# Mutating an antibody Fv against barrier-to-autointegration factor

The target was barrier-to-autointegration factor from Drosophila melanogaster: MSGTSQKHRNFVAEPMGNKSVTELAGIGETLGGRLKDAGFDMAYTVLGQYLVLKKDEELFKDWMKEVCHASSKQASDCYNCLNDWCEEFL

The starting Fv, numbered sequentially along each chain, was: VH: QVQLVQSGAEVKKPGASVKVSCKASGYIITKYSMNWMRQAPGQGLEWMGWIKSSGDRRTYADKFQGRVTFTLDTSISTAYMELSRLRSDDTAVYYCARLYIKRDYYDSYWGQGTLVTVSS VL: DVVMTQSPLSLPVTLGQPASISCRSSQSLLSGGGKIRLHWYLQKPGQSPQLLIYLVSNRDSGVPDRFSGSGSGTDFTLKISRVEAEDVGVYYCMQHDRFTSTFGQGTKLEIK

The predicted pose of the binder on its target:
Amino acid sequence: MSGTSQKHRNFVAEPMGNKSVTELAGIGETLGGRLKDAGFDMAYTVLGQYLVLKKDEELFKDWMKEVCHASSKQASDCYNCLNDWCEEFL
Amino acid sequence: QVQLVQSGAEVKKPGASVKVSCKASGYIITKYSMNWMRQAPGQGLEWMGWIKSSGDRRTYADKFQGRVTFTLDTSISTAYMELSRLRSDDTAVYYCARLYIKRDYYDSYWGQGTLVTVSS
Amino acid sequence: DVVMTQSPLSLPVTLGQPASISCRSSQSLLSGGGKIRLHWYLQKPGQSPQLLIYLVSNRDSGVPDRFSGSGSGTDFTLKISRVEAEDVGVYYCMQHDRFTSTFGQGTKLEIK
């Protein structure tokens, strides 16, 4: 079974530029709204937090759960999306 | 040093399942993907997919989706590949391999291979 | 899926002579980050595959400098400047795009 969504594949295919936070895998309108309310309106702001946490998987997932009430799957999808993007572009 | 030791050869009947183990030593199995390949007698290498503990990720080649399952038992540093509904054309040597992929860096470590023979 | 096509499939070579193996992909292997994830393996008789060249042109540790790789886009070449008896085996190119991997069919190199 492929575990990688089309949204994930699309995000990691190119530089993120000024993409909305909602273009990250695992982040739809509901989570995106909560992230925007917390000051994380661009994909690169979520990348910033990921990098500040030194790409630590559990710390990042815990932050997602606290800041926007992400489910475990949503937090994992976002983590994997950022991790793959960083391996490609950083 | 990195070492991958696979379970021994198996003989199976069509319709059965096989589970090949791959015990890793010399590194932390949860930090790297484990790839599975096979090679039918006299044929080329065929990639089956990979599993990675980080992010709880599995990818299966389209040809094997629905028939193959990859698992990890981190307590004994062992990866498993289970292939179900075996057919005679599943006769092959099965390999596990750690393929470490970084931006500018690649290495690979392969198991010794496990012959699975499917015959009636 | 990306299809990898090797030629020739059989390559008899006289000792000390050069050898060249071609690998062509069905689509460009140039990633969005500017990487080309194309690798070469050698499988000697009775052995597991061993890495020779990674990322088009980088020799793996311990690989003699008579092996070199080159190419871009869809066309890749492995060259052996002077074939030795220990070079006998089947050579595979392999690509991966972060999600999936595919091997070429293999090129069997034999001493003639």

Every structure and every effect on binding described here was computed by a predictive model, not measured.

## Round 1

Heavy-chain G55→D and R58→K were made together with light-chain K35→R. The variant was predicted to bind far more weakly, so the starting design remained the reference, the best design so far.

In that design, the backbone of heavy-chain G55 hydrogen-bonded to target E57, S76 and N80. Heavy-chain R58 brushed the target's N-terminus, and light-chain K35 bonded to the backbone of target E88. The variant could not be placed reliably on the target. Aspartate may have crowded the glycine's site and repelled target E57, but the mutations were not separated.

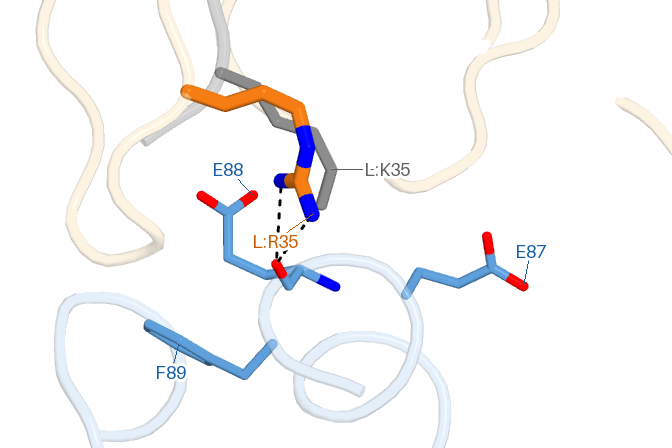
Light-chain K35→R, with the old side chain in gray, the new one in orange and target E87, E88 and F89 in blue. In every panel, a dashed line is a polar contact in that particular model; the text follows the consensus of the predictions, so the two can differ.

## Round 2

Heavy-chain R58→A, made alone, was predicted to be very harmful and was dropped.

The arginine had only grazed target M1, S2 and G3, yet the alanine variant had no dependable binding mode. Such light contacts do not explain so large a loss. A side chain bigger than alanine may have helped support CDR-H2.

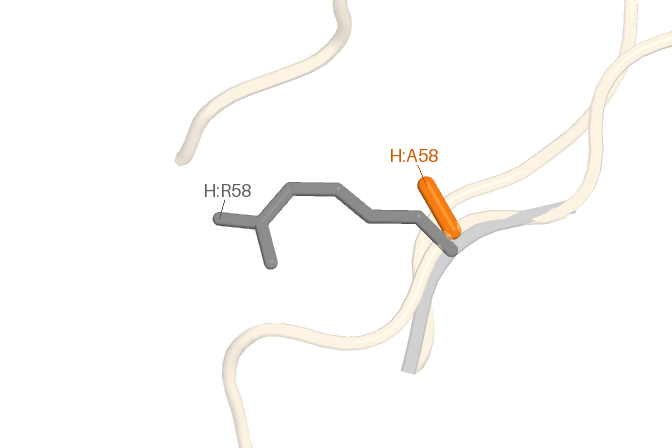
Heavy-chain R58→A, with the old binder superimposed on the new pose.

## Round 3

With light-chain G33→S, in CDR-L1, the design was expected to be a stronger binder and became the reference.

Glycine had reached target E88 through its backbone alone. Serine hydrogen-bonded to that glutamate and rested against both it and target F89. Elsewhere, heavy-chain K52 gained a salt bridge to target E87, while heavy-chain R103 formed a backbone-to-backbone bond with target E87 and settled against target F89. A small polar side chain seems to have improved the fit around the target's C-terminal end.

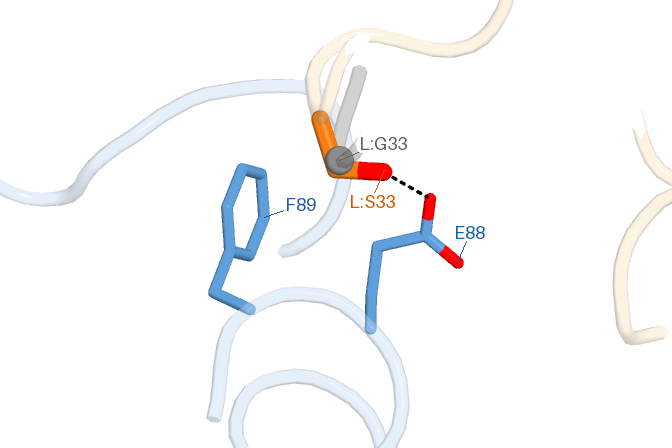
Light-chain G33→S beside target E88 and F89.

## Round 4

This round combined heavy-chain I28→T and I101→L with light-chain K35→N. The result was predicted to bind more tightly, and all three mutations were carried forward.

Heavy-chain position 28 had no lasting target contact before or after, and by this stage the same was true of light-chain position 35. Heavy-chain position 101 skimmed target E87 with either side chain. Heavy-chain R103 gained a hydrogen bond to the backbone of target F89, while heavy-chain K52 lost its salt bridge. The benefit was probably indirect and cannot be assigned to any one mutation.

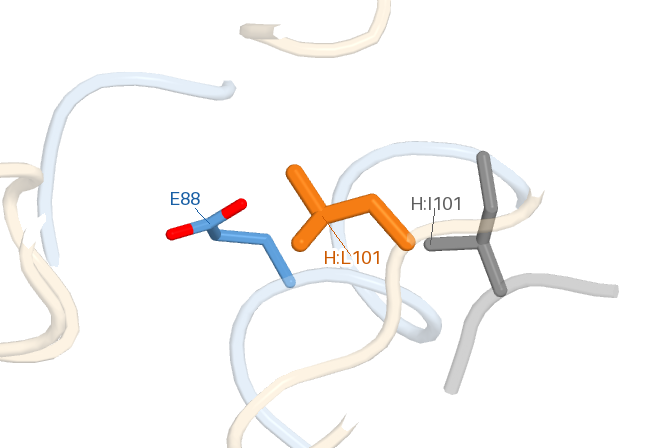
Heavy-chain I101→L near target E88.

## Round 5

Heavy-chain R58→L and light-chain V56→A together were predicted to be slightly helpful, and both entered the reference.

Leucine lay loosely against target M1, S2 and G3, much as arginine had against the latter two. Light-chain position 56, in CDR-L2, made no persistent contact either way. The contacts leave the small gain unexplained. Read alongside round 2, the result suggests that heavy-chain position 58 needed some bulk more than it needed a positive charge.

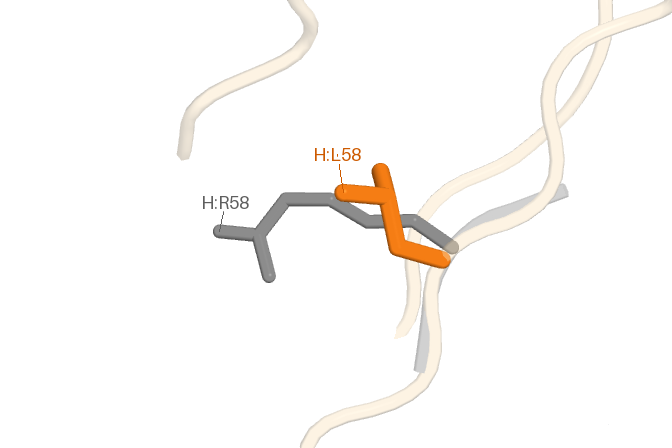
Heavy-chain R58→L, with no target residue close enough to draw.

## Round 6

Heavy-chain Y106→F, in CDR-H3, was predicted to be harmless but no improvement, and the reference kept its tyrosine.

Neither ring engaged the target consistently, which fits a dispensable hydroxyl. Heavy-chain L58 and T59 picked up contacts at the target's N-terminus, while heavy-chain R57 lost a hydrogen bond to target T4, with no apparent net effect.

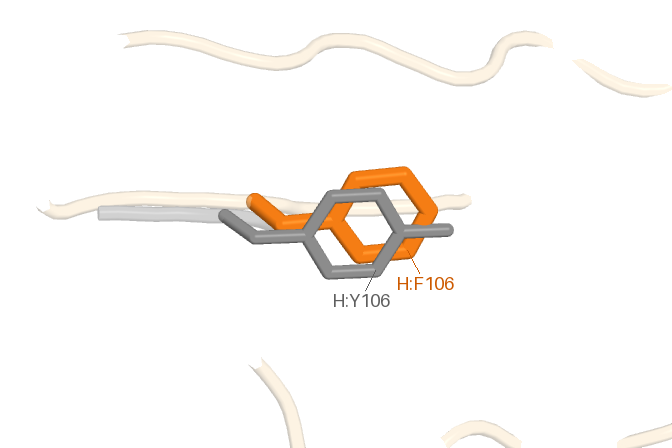
Heavy-chain Y106→F, with no target residue in drawing range.

## Round 7

A variant carrying heavy-chain S54→G and L58→T was expected to be a weaker binder and was set aside.

The serine had hydrogen-bonded to target E57 and Y79, which glycine, lacking a hydroxyl, merely brushed. Neighboring heavy-chain G55 also lost its backbone bonds to target E57 and S76. Threonine, like leucine, made only glancing contact with the target's N-terminus. New salt bridges from heavy-chain K52 to target D84 and E87 did not compensate. The disrupted CDR-H2 hydrogen bonds are a plausible cause, although the threonine may have contributed.

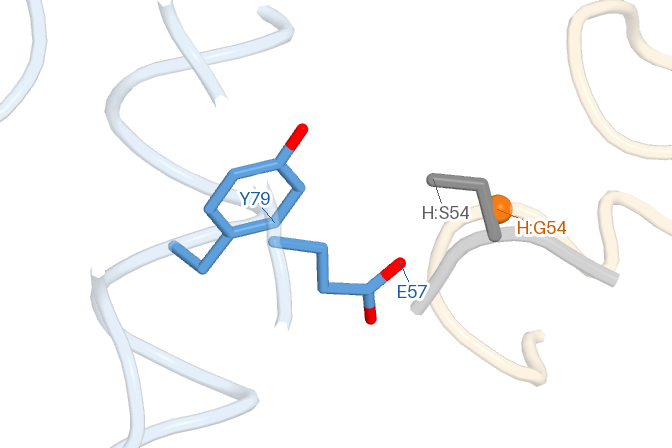
Heavy-chain S54→G beside target E57 and Y79.

## Round 8

After light-chain S31→K, the design was predicted to bind more weakly, so serine stayed.

Serine had hydrogen-bonded to target E88, whereas lysine hardly met it. The bond from light-chain S33 to the backbone of target E88 also disappeared, as did that from heavy-chain R103 to the backbone of target F89. Opposite charges do not guarantee a salt bridge, and lysine was probably too long for a spot that suited a short hydroxyl.

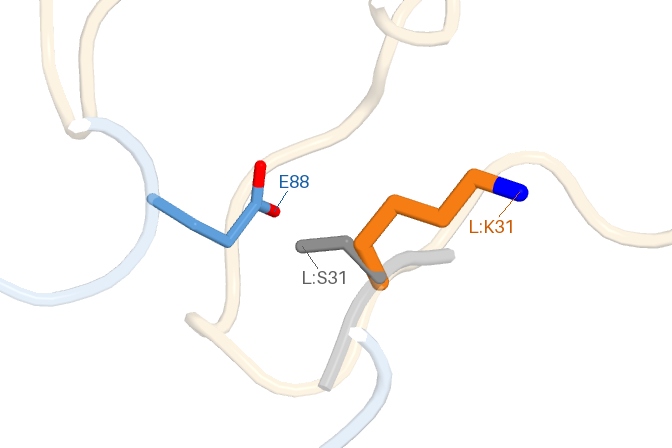
Light-chain S31→K next to target E88.

## Round 9

The charge reversal heavy-chain R103→E, in CDR-H3, was predicted to be harmful and was not kept.

Glutamate preserved the backbone bond to target E87 and still lay against target E88 and F89, but the hydrogen bond to the backbone of target F89 was gone. Light-chain S33 also lost its bond to the backbone of target E88. A glutamate side chain cannot donate hydrogen bonds as arginine does, and this acidic stretch of the target may have repelled it.

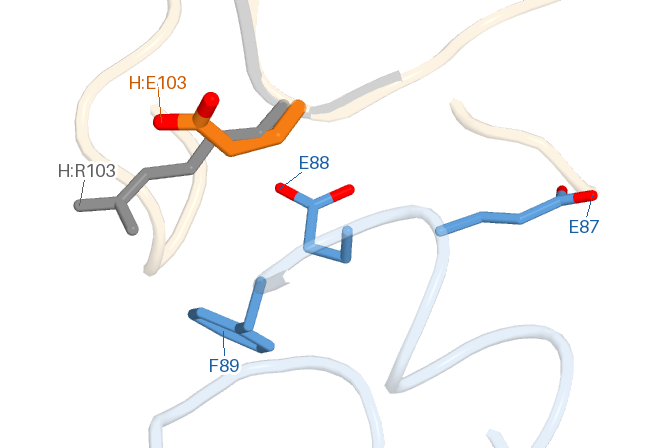
Heavy-chain R103→E with target E87, E88 and F89.

## Round 10

Heavy-chain L101→R was predicted to bind about as tightly as the reference, which stayed unchanged.

Leucine had only skimmed target E87 and E88. Arginine formed a salt bridge with target E88, and heavy-chain Y100 and K102 closed in on target E87. The added contacts brought no clear gain, perhaps because the cost of desolvating and ordering a long charged side chain offset the attraction.

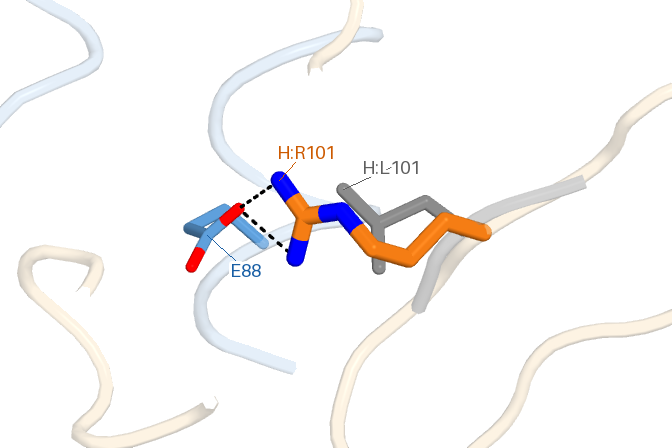
Heavy-chain L101→R beside target E88.

## Round 11

Heavy-chain K52→Y and G55→S were combined with light-chain F99→S. This variant was expected to be a much weaker binder and was discarded.

In the reference, light-chain F99 in CDR-L3 nestled against target T4, H8 and R9. The backbone of heavy-chain G55 bonded to target E57, S76 and N80, and heavy-chain K52 lightly touched target N83 and E87. No trustworthy complex emerged for the variant. Removing the aromatic ring or crowding CDR-H2 could each have been costly.

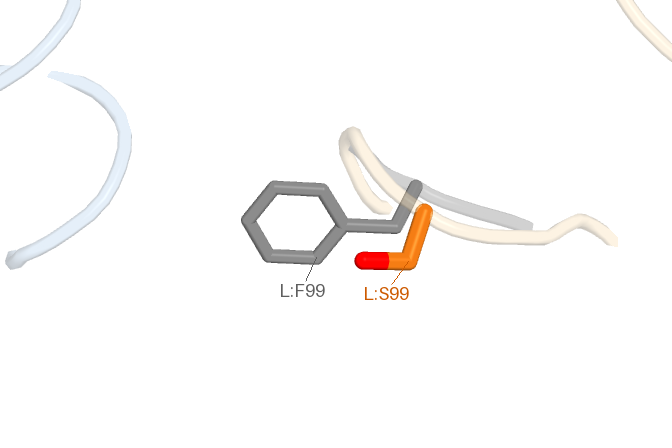
Light-chain F99→S, with the old binder overlaid on the new pose.

## Round 12

Heavy-chain Y100→D was predicted to be essentially neutral and was not adopted.

Tyrosine had made marginal contact with target E87, and aspartate made none that lasted. Heavy-chain K102 gained a salt bridge to target E87 and heavy-chain R103 reached target L90, while heavy-chain G55 lost its bond to target S76. In contrast to round 9, a new negative charge was tolerated, probably because it sat outside the close interface.

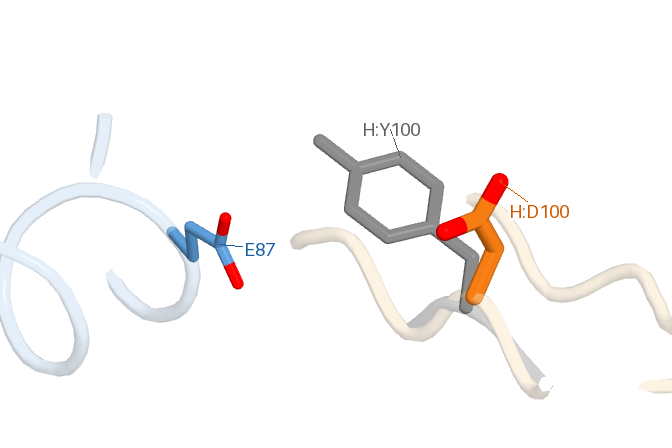
Heavy-chain Y100→D near target E87.

## Round 13

Pairing heavy-chain K102→H with light-chain G32→I was predicted to be severely harmful, and the reference stood.

The lysine had lightly touched target E87, and the glycine had just reached target A13, P15 and F89. The variant's position was too uncertain to reveal new contacts. A branched isoleucine may have distorted the loop between light-chain S31 and S33, though losing a positive charge near target E87 could also have mattered.

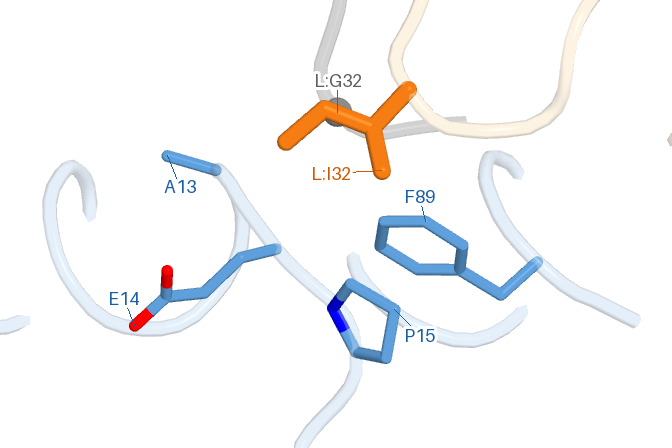
Light-chain G32→I with target A13, E14, P15 and F89.

## Round 14

Heavy-chain G55→N came with light-chain S33→K and F99→H. The design was predicted to bind much more weakly, and none of these mutations was retained.

Each altered a separate anchor: the heavy-chain glycine's bonds to target E57, S76 and N80, the light-chain serine's fit against target E88 and F89, and the light-chain phenylalanine's seat on target T4, H8 and R9. No reliable arrangement was found, and the loss cannot be divided among them.

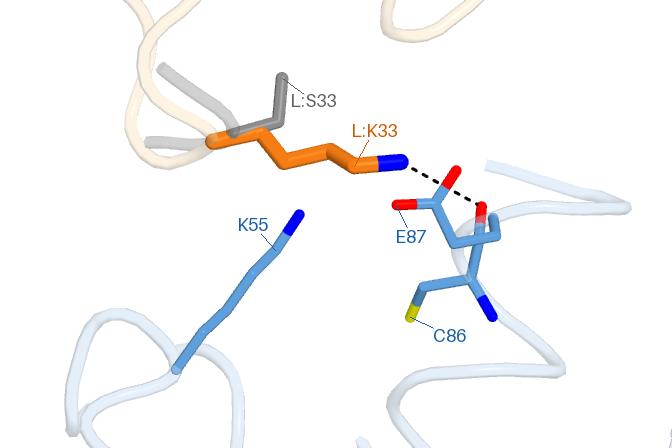
Light-chain S33→K, with the old binder superimposed on the new pose and target K55, C86 and E87 drawn.

## Round 15

Heavy-chain L58→M and R103→Y, together with light-chain S31→R, gave what was expected to be a far weaker binder. The reference was kept.

The variant had no well-defined placement. The heavy-chain leucine had only brushed the target's N-terminus, but heavy-chain R103 and light-chain S31 had helped grip target E87 through F89. Rounds 8 and 9 make those two positions reasonable suspects, although these particular substitutions were not tested alone.

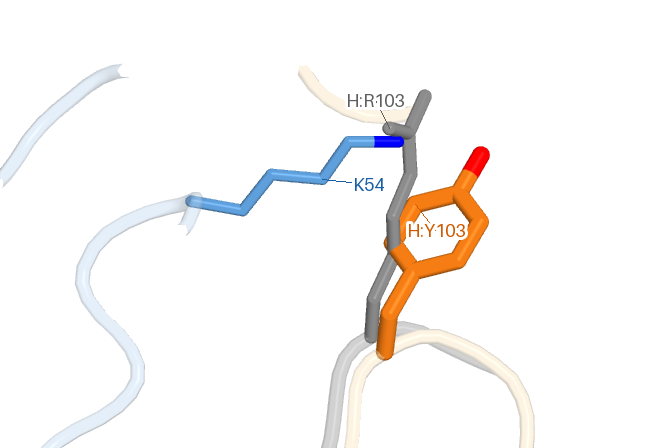
Heavy-chain R103→Y, with the old binder overlaid on the new pose and target K54 drawn.

## Round 16

Heavy-chain D104→N, in CDR-H3, was predicted to be helpful and joined the reference.

Neither residue held a stable contact with the target. Light-chain S33 gained a bond from its own backbone to target E88, while heavy-chain G55 lost its bond to target S76. Asparagine is close to aspartate in size but uncharged, so it may have eased longer-range repulsion from the acidic target surface or subtly reshaped the loop.

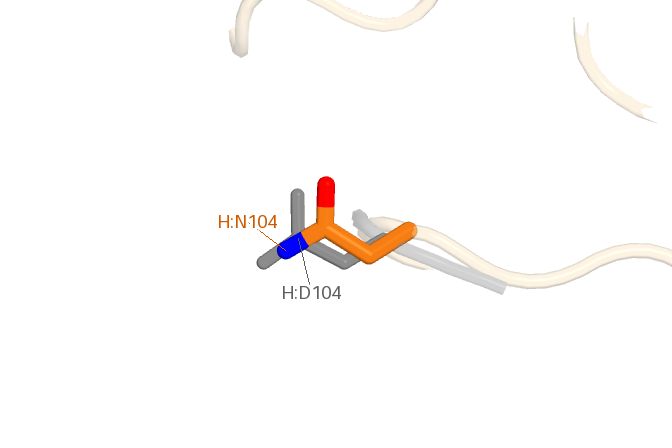
Heavy-chain D104→N, with no target residue near enough to show.

## Round 17

Heavy-chain W50→L was made with light-chain S33→Y and R98→H. The combination was predicted to bind far more weakly and was rejected.

Light-chain R98 had lain against target D84 and formed salt bridges with target E87 and E88. Light-chain S33 had bonded closely to target E88, while heavy-chain W50 only grazed target T4. The variant could not be positioned with confidence. A shorter, mostly neutral histidine would probably lose the salt bridges, and tyrosine might not fit the serine's space, but no mutation was isolated.

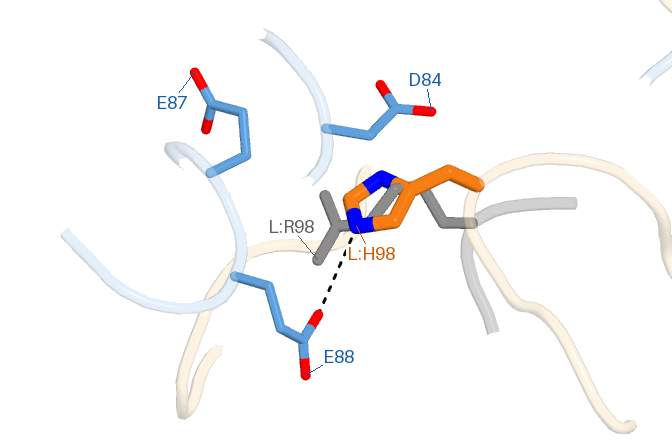
Light-chain R98→H with target D84, E87 and E88.

## The final design

The best design was the reference from round 16, predicted to bind far more tightly than the start and with a confidently modelled interface. It carried heavy-chain I28→T, R58→L, I101→L and D104→N, and light-chain G33→S, K35→N and V56→A.

Its sequence was: VH: QVQLVQSGAEVKKPGASVKVSCKASGYTITKYSMNWMRQAPGQGLEWMGWIKSSGDRLTYADKFQGRVTFTLDTSISTAYMELSRLRSDDTAVYYCARLYLKRNYYDSYWGQGTLVTVSS VL: DVVMTQSPLSLPVTLGQPASISCRSSQSLLSGSGNIRLHWYLQKPGQSPQLLIYLASNRDSGVPDRFSGSGSGTDFTLKISRVEAEDVGVYYCMQHDRFTSTFGQGTKLEIK

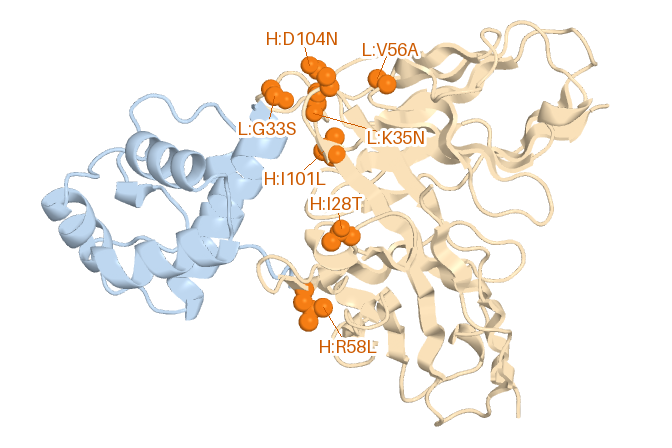
The whole final complex, with the target in pale blue, the binder in pale orange and side chains that differ from the start as orange spheres.

## What this target wants from a binder

The predictions favored well-placed hydrogen-bond donors and positive charges around target D84, E87 and E88. Arginine suited light-chain position 98, where it made salt bridges, and heavy-chain position 103, where it bonded to the target backbone and leaned on target F89. Small serines suited light-chain positions 31 and 33, beside target E88.

In CDR-H2, the favored residues were heavy-chain S54 for its bond to target E57, heavy-chain G55 for its backbone bonds to target E57 and N80, and the never-varied heavy-chain R57 for its salt bridge to target D84. Light-chain F99 supplied an aromatic surface against target T4, H8 and R9. Outside the close contacts, the predictions preferred neutral asparagine at heavy-chain position 104 and accepted leucine or arginine at heavy-chain position 58.

They argued against lysine at light-chain position 31, glutamate at heavy-chain position 103 and alanine at heavy-chain position 58. Enlarging heavy-chain G55 or light-chain G32 or S33, or replacing light-chain R98 or F99, also looked risky, though that evidence came only from combined mutations. An extra salt bridge was not enough by itself to improve predicted binding.